# Minibinder substitutions against a polyketide cyclase/dehydrase/lipid transport protein

The target was a polyketide cyclase/dehydrase/lipid transport protein from Actinomycetes, or possibly one domain of it.

Target sequence: MTVPSIDLRDESFIVARPQDLAMYFARADVRRTWWPDLRLAVSEHRGDEGVRWIVGGALTGTAEIWLQAWRDGVVVHWFLRAEPPPGTGTRRTRRLARRYALGYKARIHRLKDEAERGRPPGTPPCHARSPVA

Starting binder: SNFEEFMKIIPEMNAIIDYFEDNGFGDKATKKAIKKLGKKDPDLAELFKQFVFAEEIDEKKQKKLAGEKLKEWKKILKEVFKEVAAEEKKRVAQ

Folding the sequences together gives this model.
Amino acid sequence: MTVPSIDLRDESFIVARPQDLAMYFARADVRRTWWPDLRLAVSEHRGDEGVRWIVGGALTGTAEIWLQAWRDGVVVHWFLRAEPPPGTGTRRTRRLARRYALGYKARIHRLKDEAERGRPPGTPPCHARSPVA
Amino acid sequence: SNFEEFMKIIPEMNAIIDYFEDNGFGDKATKKAIKKLGKKDPDLAELFKQFVFAEEIDEKKQKKLAGEKLKEWKKILKEVFKEVAAEEKKRVAQ
């Protein structure tokens, strides 16, 4: 009902297994790396379909990764619906939104490149390490 | 909706955490707040703890409770925040 001041979404296609991406985004260290200024508390585990978060820290609101299996890969949907701190002006809010959008795009592009490059020789068998390593 | 009511409590909890961090009160202030919240409303204390530590939140349960208790929860958060902040300011001043 209320439209959040920051309302971002992205769709990216990655040739990978849904379960591998789900395990990747479920890791707390991944979330801290991707969104260091945000506190992301899991509100819903969706298995191979992704995860939803309650957002705190620099913003307050919600975020989600939705993993849509498609052909030989996954369409990764990202949503961030949040408010900046009280008193933040419109211009600063637009700059924050752009920063999070560009930051996400850089990260998801890197993930895509790593996932589609395959595993180098000697890669450990432990899946907890990463689907891209 | 219950989700909209639930989301109204998040900024208040976040502001408390930001205040404790900005004033250097540390994790002791946060744990004290959790304990005091637990005396008034254990479900609110659990939500605050889960939010602070970026743990899993039982969204379905918490949405239902927020729909029923939002006004009470806001009152309790204000009371506990004022109490912990006053105690920590006094401690640091000594």
């Amino acid at each position: 009902m209320t439209v959040p001041s920051i309302d971002l979404r992205d769709e990216s296609f990655i040739v990978a297994r849904p379960q591998d991406l789900a395990m990747y985004f479920a890791r707390a260290d991944v979330r801290r790396t991707w969104w260091p200024d945000l506190r992301l508390a899991v509100s819903e585990h969706r298995g191979d379909e992704g995860v939803r978060w309650i957002v705190g820290g620099a913003l307050t609101g919600t975020a989600e990764i939705w993993l849509q299996a498609w052909r030989d890969g996954v369409v990764v949907h990202w949503f961030l619906r949040a408010e900046p701190p009280p008193g933040t002006g419109t211009r600063r809010t637009r700059r924050l939104a752009r920063r999070y959008a560009l930051g996400y795009k850089a990260r998801i592009h890197r993930l895509k490149d790593e996932a589609e490059r395959g595993r180098p020789p000697g890669t450990p068998p432990c899946h907890a390490r990463s689907p891209v390593a | 909706s219950n989700f909209e009511e639930f989301m109204k409590i998040i900024p208040e909890m976040n502001a408390i955490i930001d205040y404790f961090e900005d004033n250097g009160f540390g994790d002791k202030a946060t744990k004290k707040a959790i304990k005091k919240l637990g005396k008034k409303d254990p479900d609110l204390a659990e939500l605050f703890k889960q939010f602070v530590f970026a743990e899993e939140i039982d969204e379905k349960k918490q949405k239902k409770l927020a729909g029923e208790k939002l006004k009470e929860w806001k009152k309790i958060l204000k009371e506990v925040f004022k109490e912990v902040a006053a105690e920590e300011k006094k401690r640091v001043a000594q």

All structures and binding effects described here were predicted by computation, and none was measured in an experiment.

## Trial 1: E56G

Binder E56, in a loop, lay against target V42 and H45 and hydrogen-bonded to the histidine. With E56G, the design ranked far lower than the start, which was retained. The variant could not be placed reliably on the target. Glycine may have loosened the loop while removing the side chain that covered target V42.

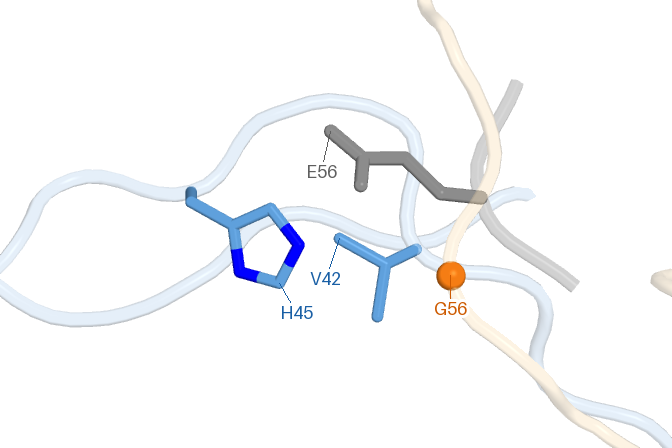
E56G beside target V42 and H45, with the old side chain in gray, the new residue in orange and target residues in blue. Here and below, any dashes link polar atoms that lie close in one sampled model; the text counts only contacts that most of the models share.

## Trial 2: I10M

I10M replaced a residue of binder helix 1 that rested on target I54 and T60. The modelled interface deteriorated sharply, and no dependable binding arrangement emerged. A compact, branched side chain probably fitted this spot better than the longer, more flexible methionine.

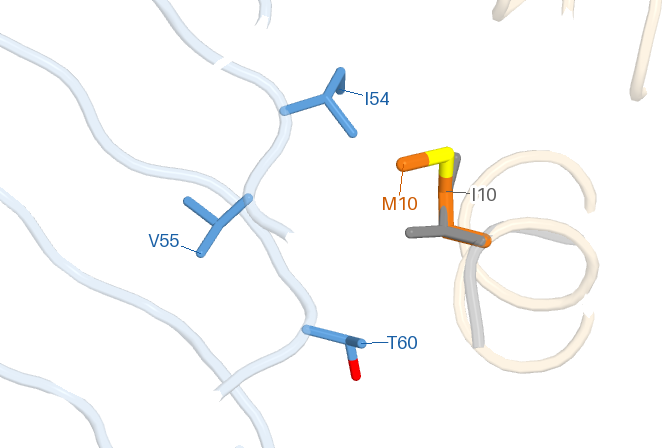
I10M, overlaid on the earlier design's pose, near target I54, V55 and T60.

## Trial 3: E4W and I17E

Both substitutions fell in binder helix 1, where E4 touched target M1 and I17 leaned on target R39. The pair was predicted to be severely damaging and left the binder's placement uncertain. Either the bulk of tryptophan or the loss of a nonpolar contact along the arginine could have been responsible.

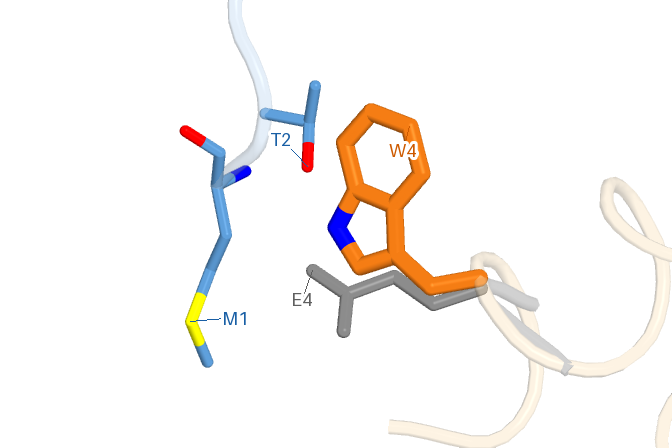
E4W, superimposed on the earlier design's pose, with target M1 and T2.

## Trial 4: E4Q

E4Q removed the charge from the binder residue touching target M1. The ranking was essentially unchanged, so the start remained the best design so far. Glutamine kept the contact, suggesting that it needed no negative charge. Elsewhere, binder E59 lost its hydrogen bond to target S43.

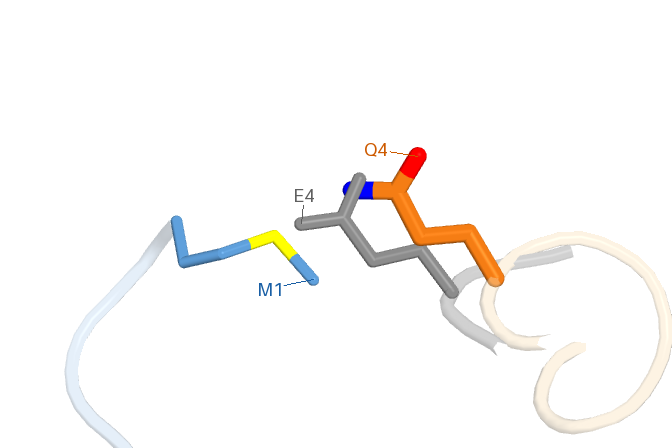
E4Q next to target M1.

## Trial 5: E55D

Binder loop residue E55, which only grazed target A41 and V42, was shortened by E55D. The substitution was predicted to be tolerated, with no real gain, and was not kept. Aspartate made the same faint contacts, so side-chain reach seemed to matter little.

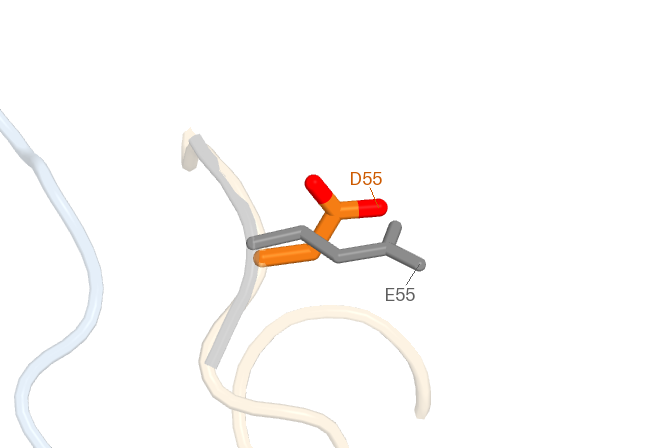
E55D, with no target residue near enough to be drawn.

## Trial 6: E55P

E55P put proline at the same loop position, on the fringe of target A41 and V42. This variant was far inferior by the score and had no trustworthy pose. Proline restricts the backbone and lacks an amide hydrogen, either of which might have kept the loop from lying along the target strand.

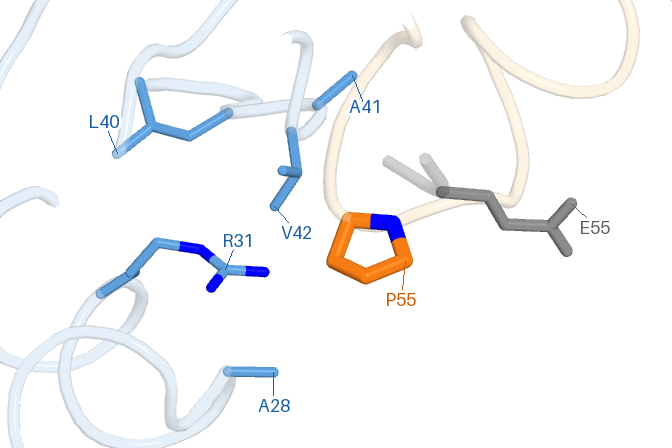
E55P, laid over the earlier design's pose, with target A28, R31, L40, A41 and V42.

## Trial 7: I10W and V52Y

Aromatic residues replaced binder I10, which contacted target I54 and T60, and binder V52 in helix 3, whose backbone hydrogen-bonded to target R39. The design ranked far below the start, and its position on the target was unresolved. Crowding was a plausible cause, though it could not be assigned to either ring.

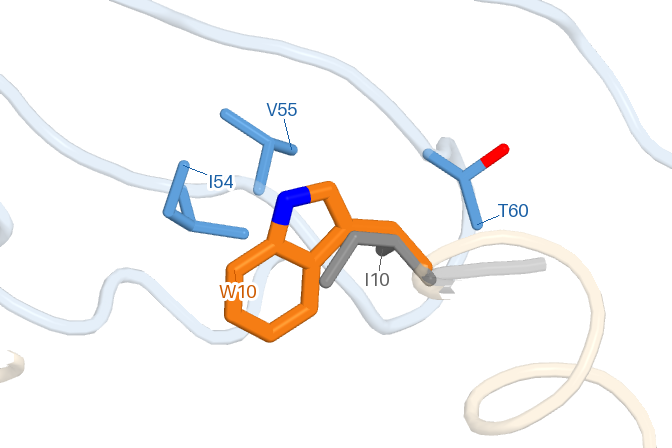
I10W, overlaid on the earlier design's pose, beside target I54, V55 and T60.

## Trial 8: M7Q and E59D

Binder M7 in helix 1 covered target G61 and T62. Binder E59 in helix 4 touched and hydrogen-bonded to target S43, near the like charge of target E44. Together, M7Q and E59D were predicted to be highly damaging, and no reliable complex resulted. Glutamine may have spoiled a nonpolar contact, or aspartate may have been too short, but these effects were not separated.

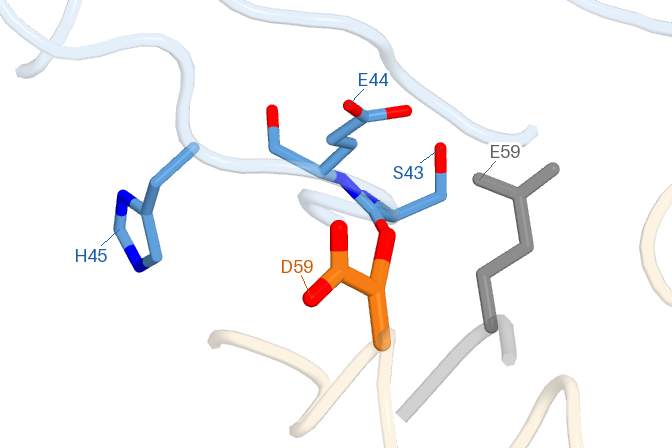
E59D alongside target S43, E44 and H45.

## Trial 9: V52A

V52A trimmed the binder helix 3 residue whose backbone hydrogen-bonded to target R39. The modelled interface improved greatly, and this became the best design so far. Alanine merely brushed the arginine and the hydrogen bond was gone, so the contacts did not explain the gain. Its small size or its stronger preference for helices may have helped.

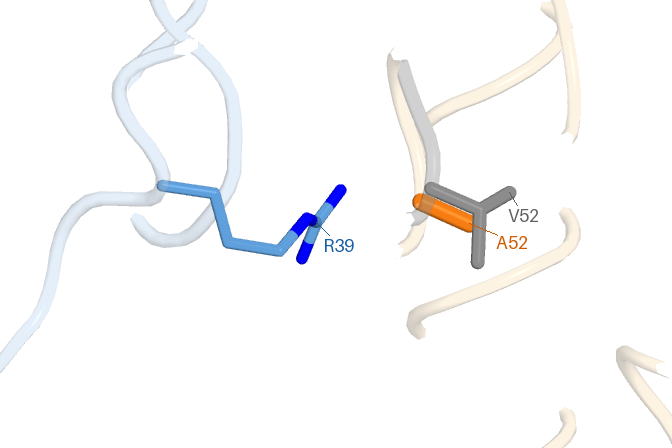
V52A near target R39.

## Trial 10: A54V and I57G

These substitutions were made in the loop of the V52A design. Binder A54 lightly touched target R39, L40 and A41, while binder I57 sat against target A41 and I54 and shared a backbone hydrogen bond with target V42. The variant ranked much lower, lacked a credible pose and was dropped. Glycine may have removed a hydrophobic anchor, or valine may have crowded the target strand.

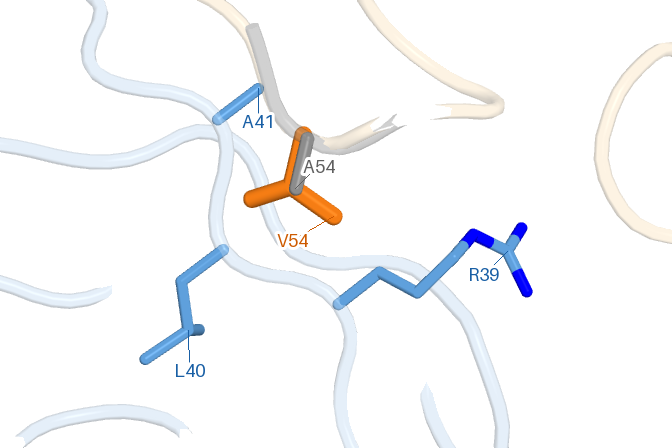
A54V, superimposed on the earlier design's pose, with target R39, L40 and A41.

## Trial 11: D18N

Binder D18 in helix 1 had only marginal contact with target R39 and G57. By the score, D18N was far superior to the best design so far, and it was carried forward with V52A. The asparagine hydrogen-bonded to the backbone of target G57, and binder F51 gained contact with target V55. Unlike a carboxylate, an amide can donate a hydrogen bond, which likely suited the backbone of this target loop.

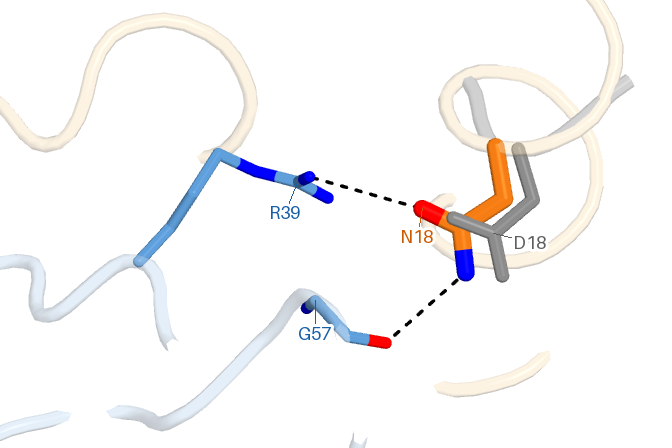
D18N with target R39 and G57.

## Trial 12: F6A

F6A removed a ring in binder helix 1 that rested against target I54. The modelled interface deteriorated markedly, and the phenylalanine was retained. Alanine made no lasting contact, and binder I10 lost touch with target T60. Two hydrogen bonds also disappeared: the backbone link from binder E55 to target V42, and the bond from binder E59 to target S43. The ring probably helped seat the binder as a whole.

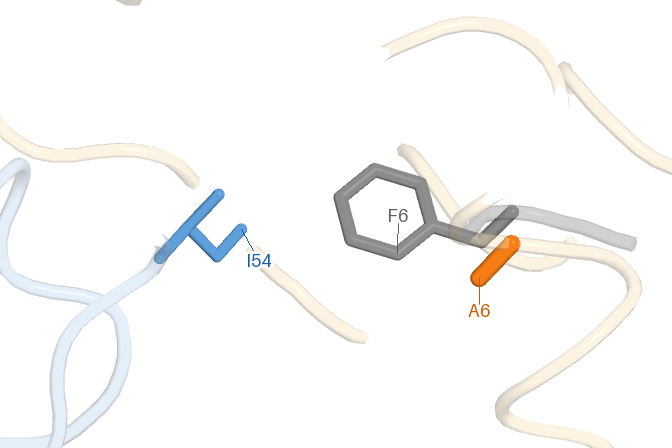
F6A opposite target I54.

## Trial 13: E56V and E59L

Two binder glutamates became hydrophobic. E56 had contacted target V42 and H45, hydrogen-bonding to the latter. E59 had touched and hydrogen-bonded to target S43, and in the best design so far it also formed a salt bridge with target R52.

The pair was predicted to be advantageous and joined V52A and D18N. Binder V56 lay against target V42 and binder L59 against target S43, without the former polar bonds. Nonpolar packing may have outweighed those losses, although neither substitution could be credited alone.

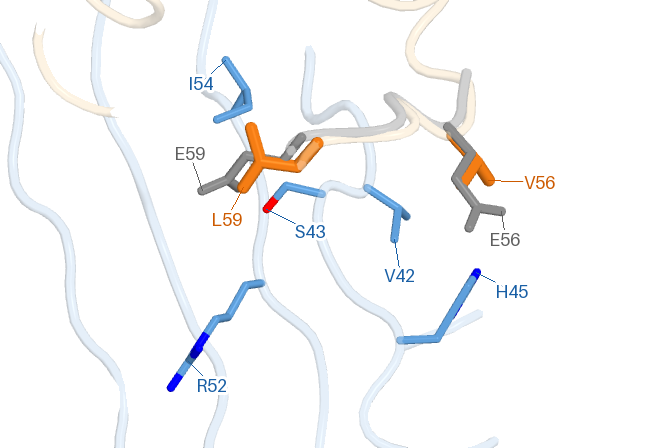
E56V and E59L among target V42, S43, H45, R52 and I54.

## Trial 14: N14I

Binder N14 in helix 1 hydrogen-bonded to target R39 and the backbone of target G57, and it nestled against target G56 and T60. N14I ranked far lower than the best design so far and was set aside.

Isoleucine touched target R39 and G56 but made neither bond. Binder N18 also lost its bond to target G57, and the contacts of binder F3, M7 and F51 shifted. Hydrophobic contact apparently could not replace the polar network.

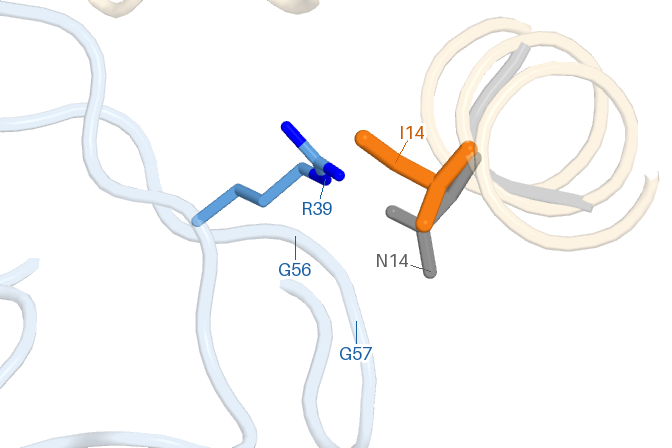
N14I, with the old binder laid onto the new pose, near target R39, G56 and G57.

## Trial 15: N14W

N14W put tryptophan in place of the same binder asparagine, which bridged target R39 and G57. The result was much inferior by the score and was not kept. The ring touched both residues without hydrogen-bonding to them, binder I17 left target R39, and binder N18 again lost its bond to target G57. Binder F3 and F51 gained contacts, but these seemingly could not offset losing the small amide.

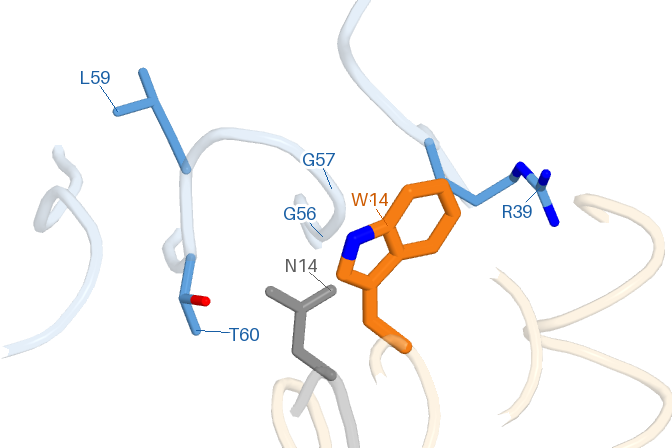
N14W with target R39, G56, G57, L59 and T60.

## Trial 16: E5A

E5A changed a residue of binder helix 1 that had no persistent contact with the target. The variant ranked about level with the best design so far and was not adopted. Alanine made no regular contact either, consistent with a position outside the interface.

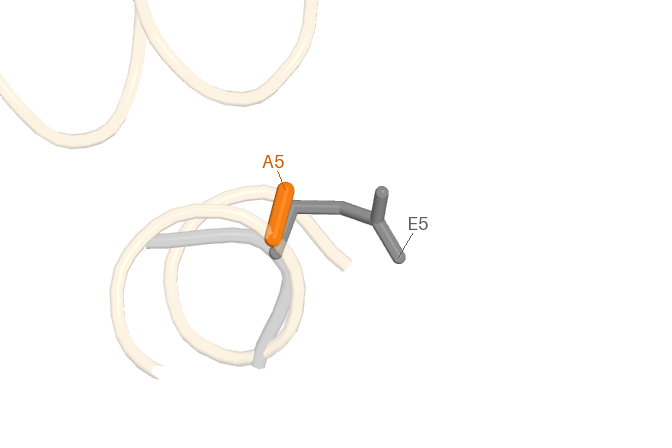
E5A, with no target residue close enough to show.

## The best design and what the target favors

The best design overall carried D18N, V52A, E56V and E59L. It ranked far higher than the start, and its interface was predicted with confidence.

Final binder: SNFEEFMKIIPEMNAIINYFEDNGFGDKATKKAIKKLGKKDPDLAELFKQFAFAEVIDLKKQKKLAGEKLKEWKKILKEVFKEVAAEEKKRVAQ

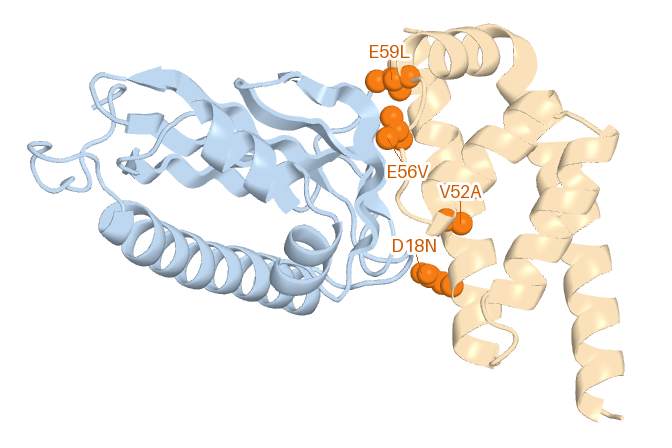
The whole final complex, with the target in pale blue, the binder in pale orange and side chains that differ from the start as orange spheres.

The predictions favored hydrophobic cover for target I54 and its surroundings. Binder F6, I10, F51 and I57 all met that residue, while binder M7 covered target G61 and T62. Single substitutions supported phenylalanine over alanine at binder position 6 and isoleucine over methionine at 10. Binder M7 and I57 were changed only in pairs and F51 was never varied, so their requirements were less certain.

Around target R39 and G57, the predictions favored small amides at binder positions 14 and 18. Both asparagines hydrogen-bonded to both target residues in the final model, with binder I17 flanking the arginine and binder E21 forming a salt bridge to it. Nearby, alanine was preferred to valine at binder position 52.

Along target A41 to S43, the favored design used the backbones of binder E55 and I57 to hydrogen-bond to target V42, with valine and leucine together at binder positions 56 and 59. Removing the charge at binder position 4 or 5 made little difference. The predictions argued against proline at binder position 55, glycine at 56, removal of the ring at 6 and bulky hydrophobic residues at 14.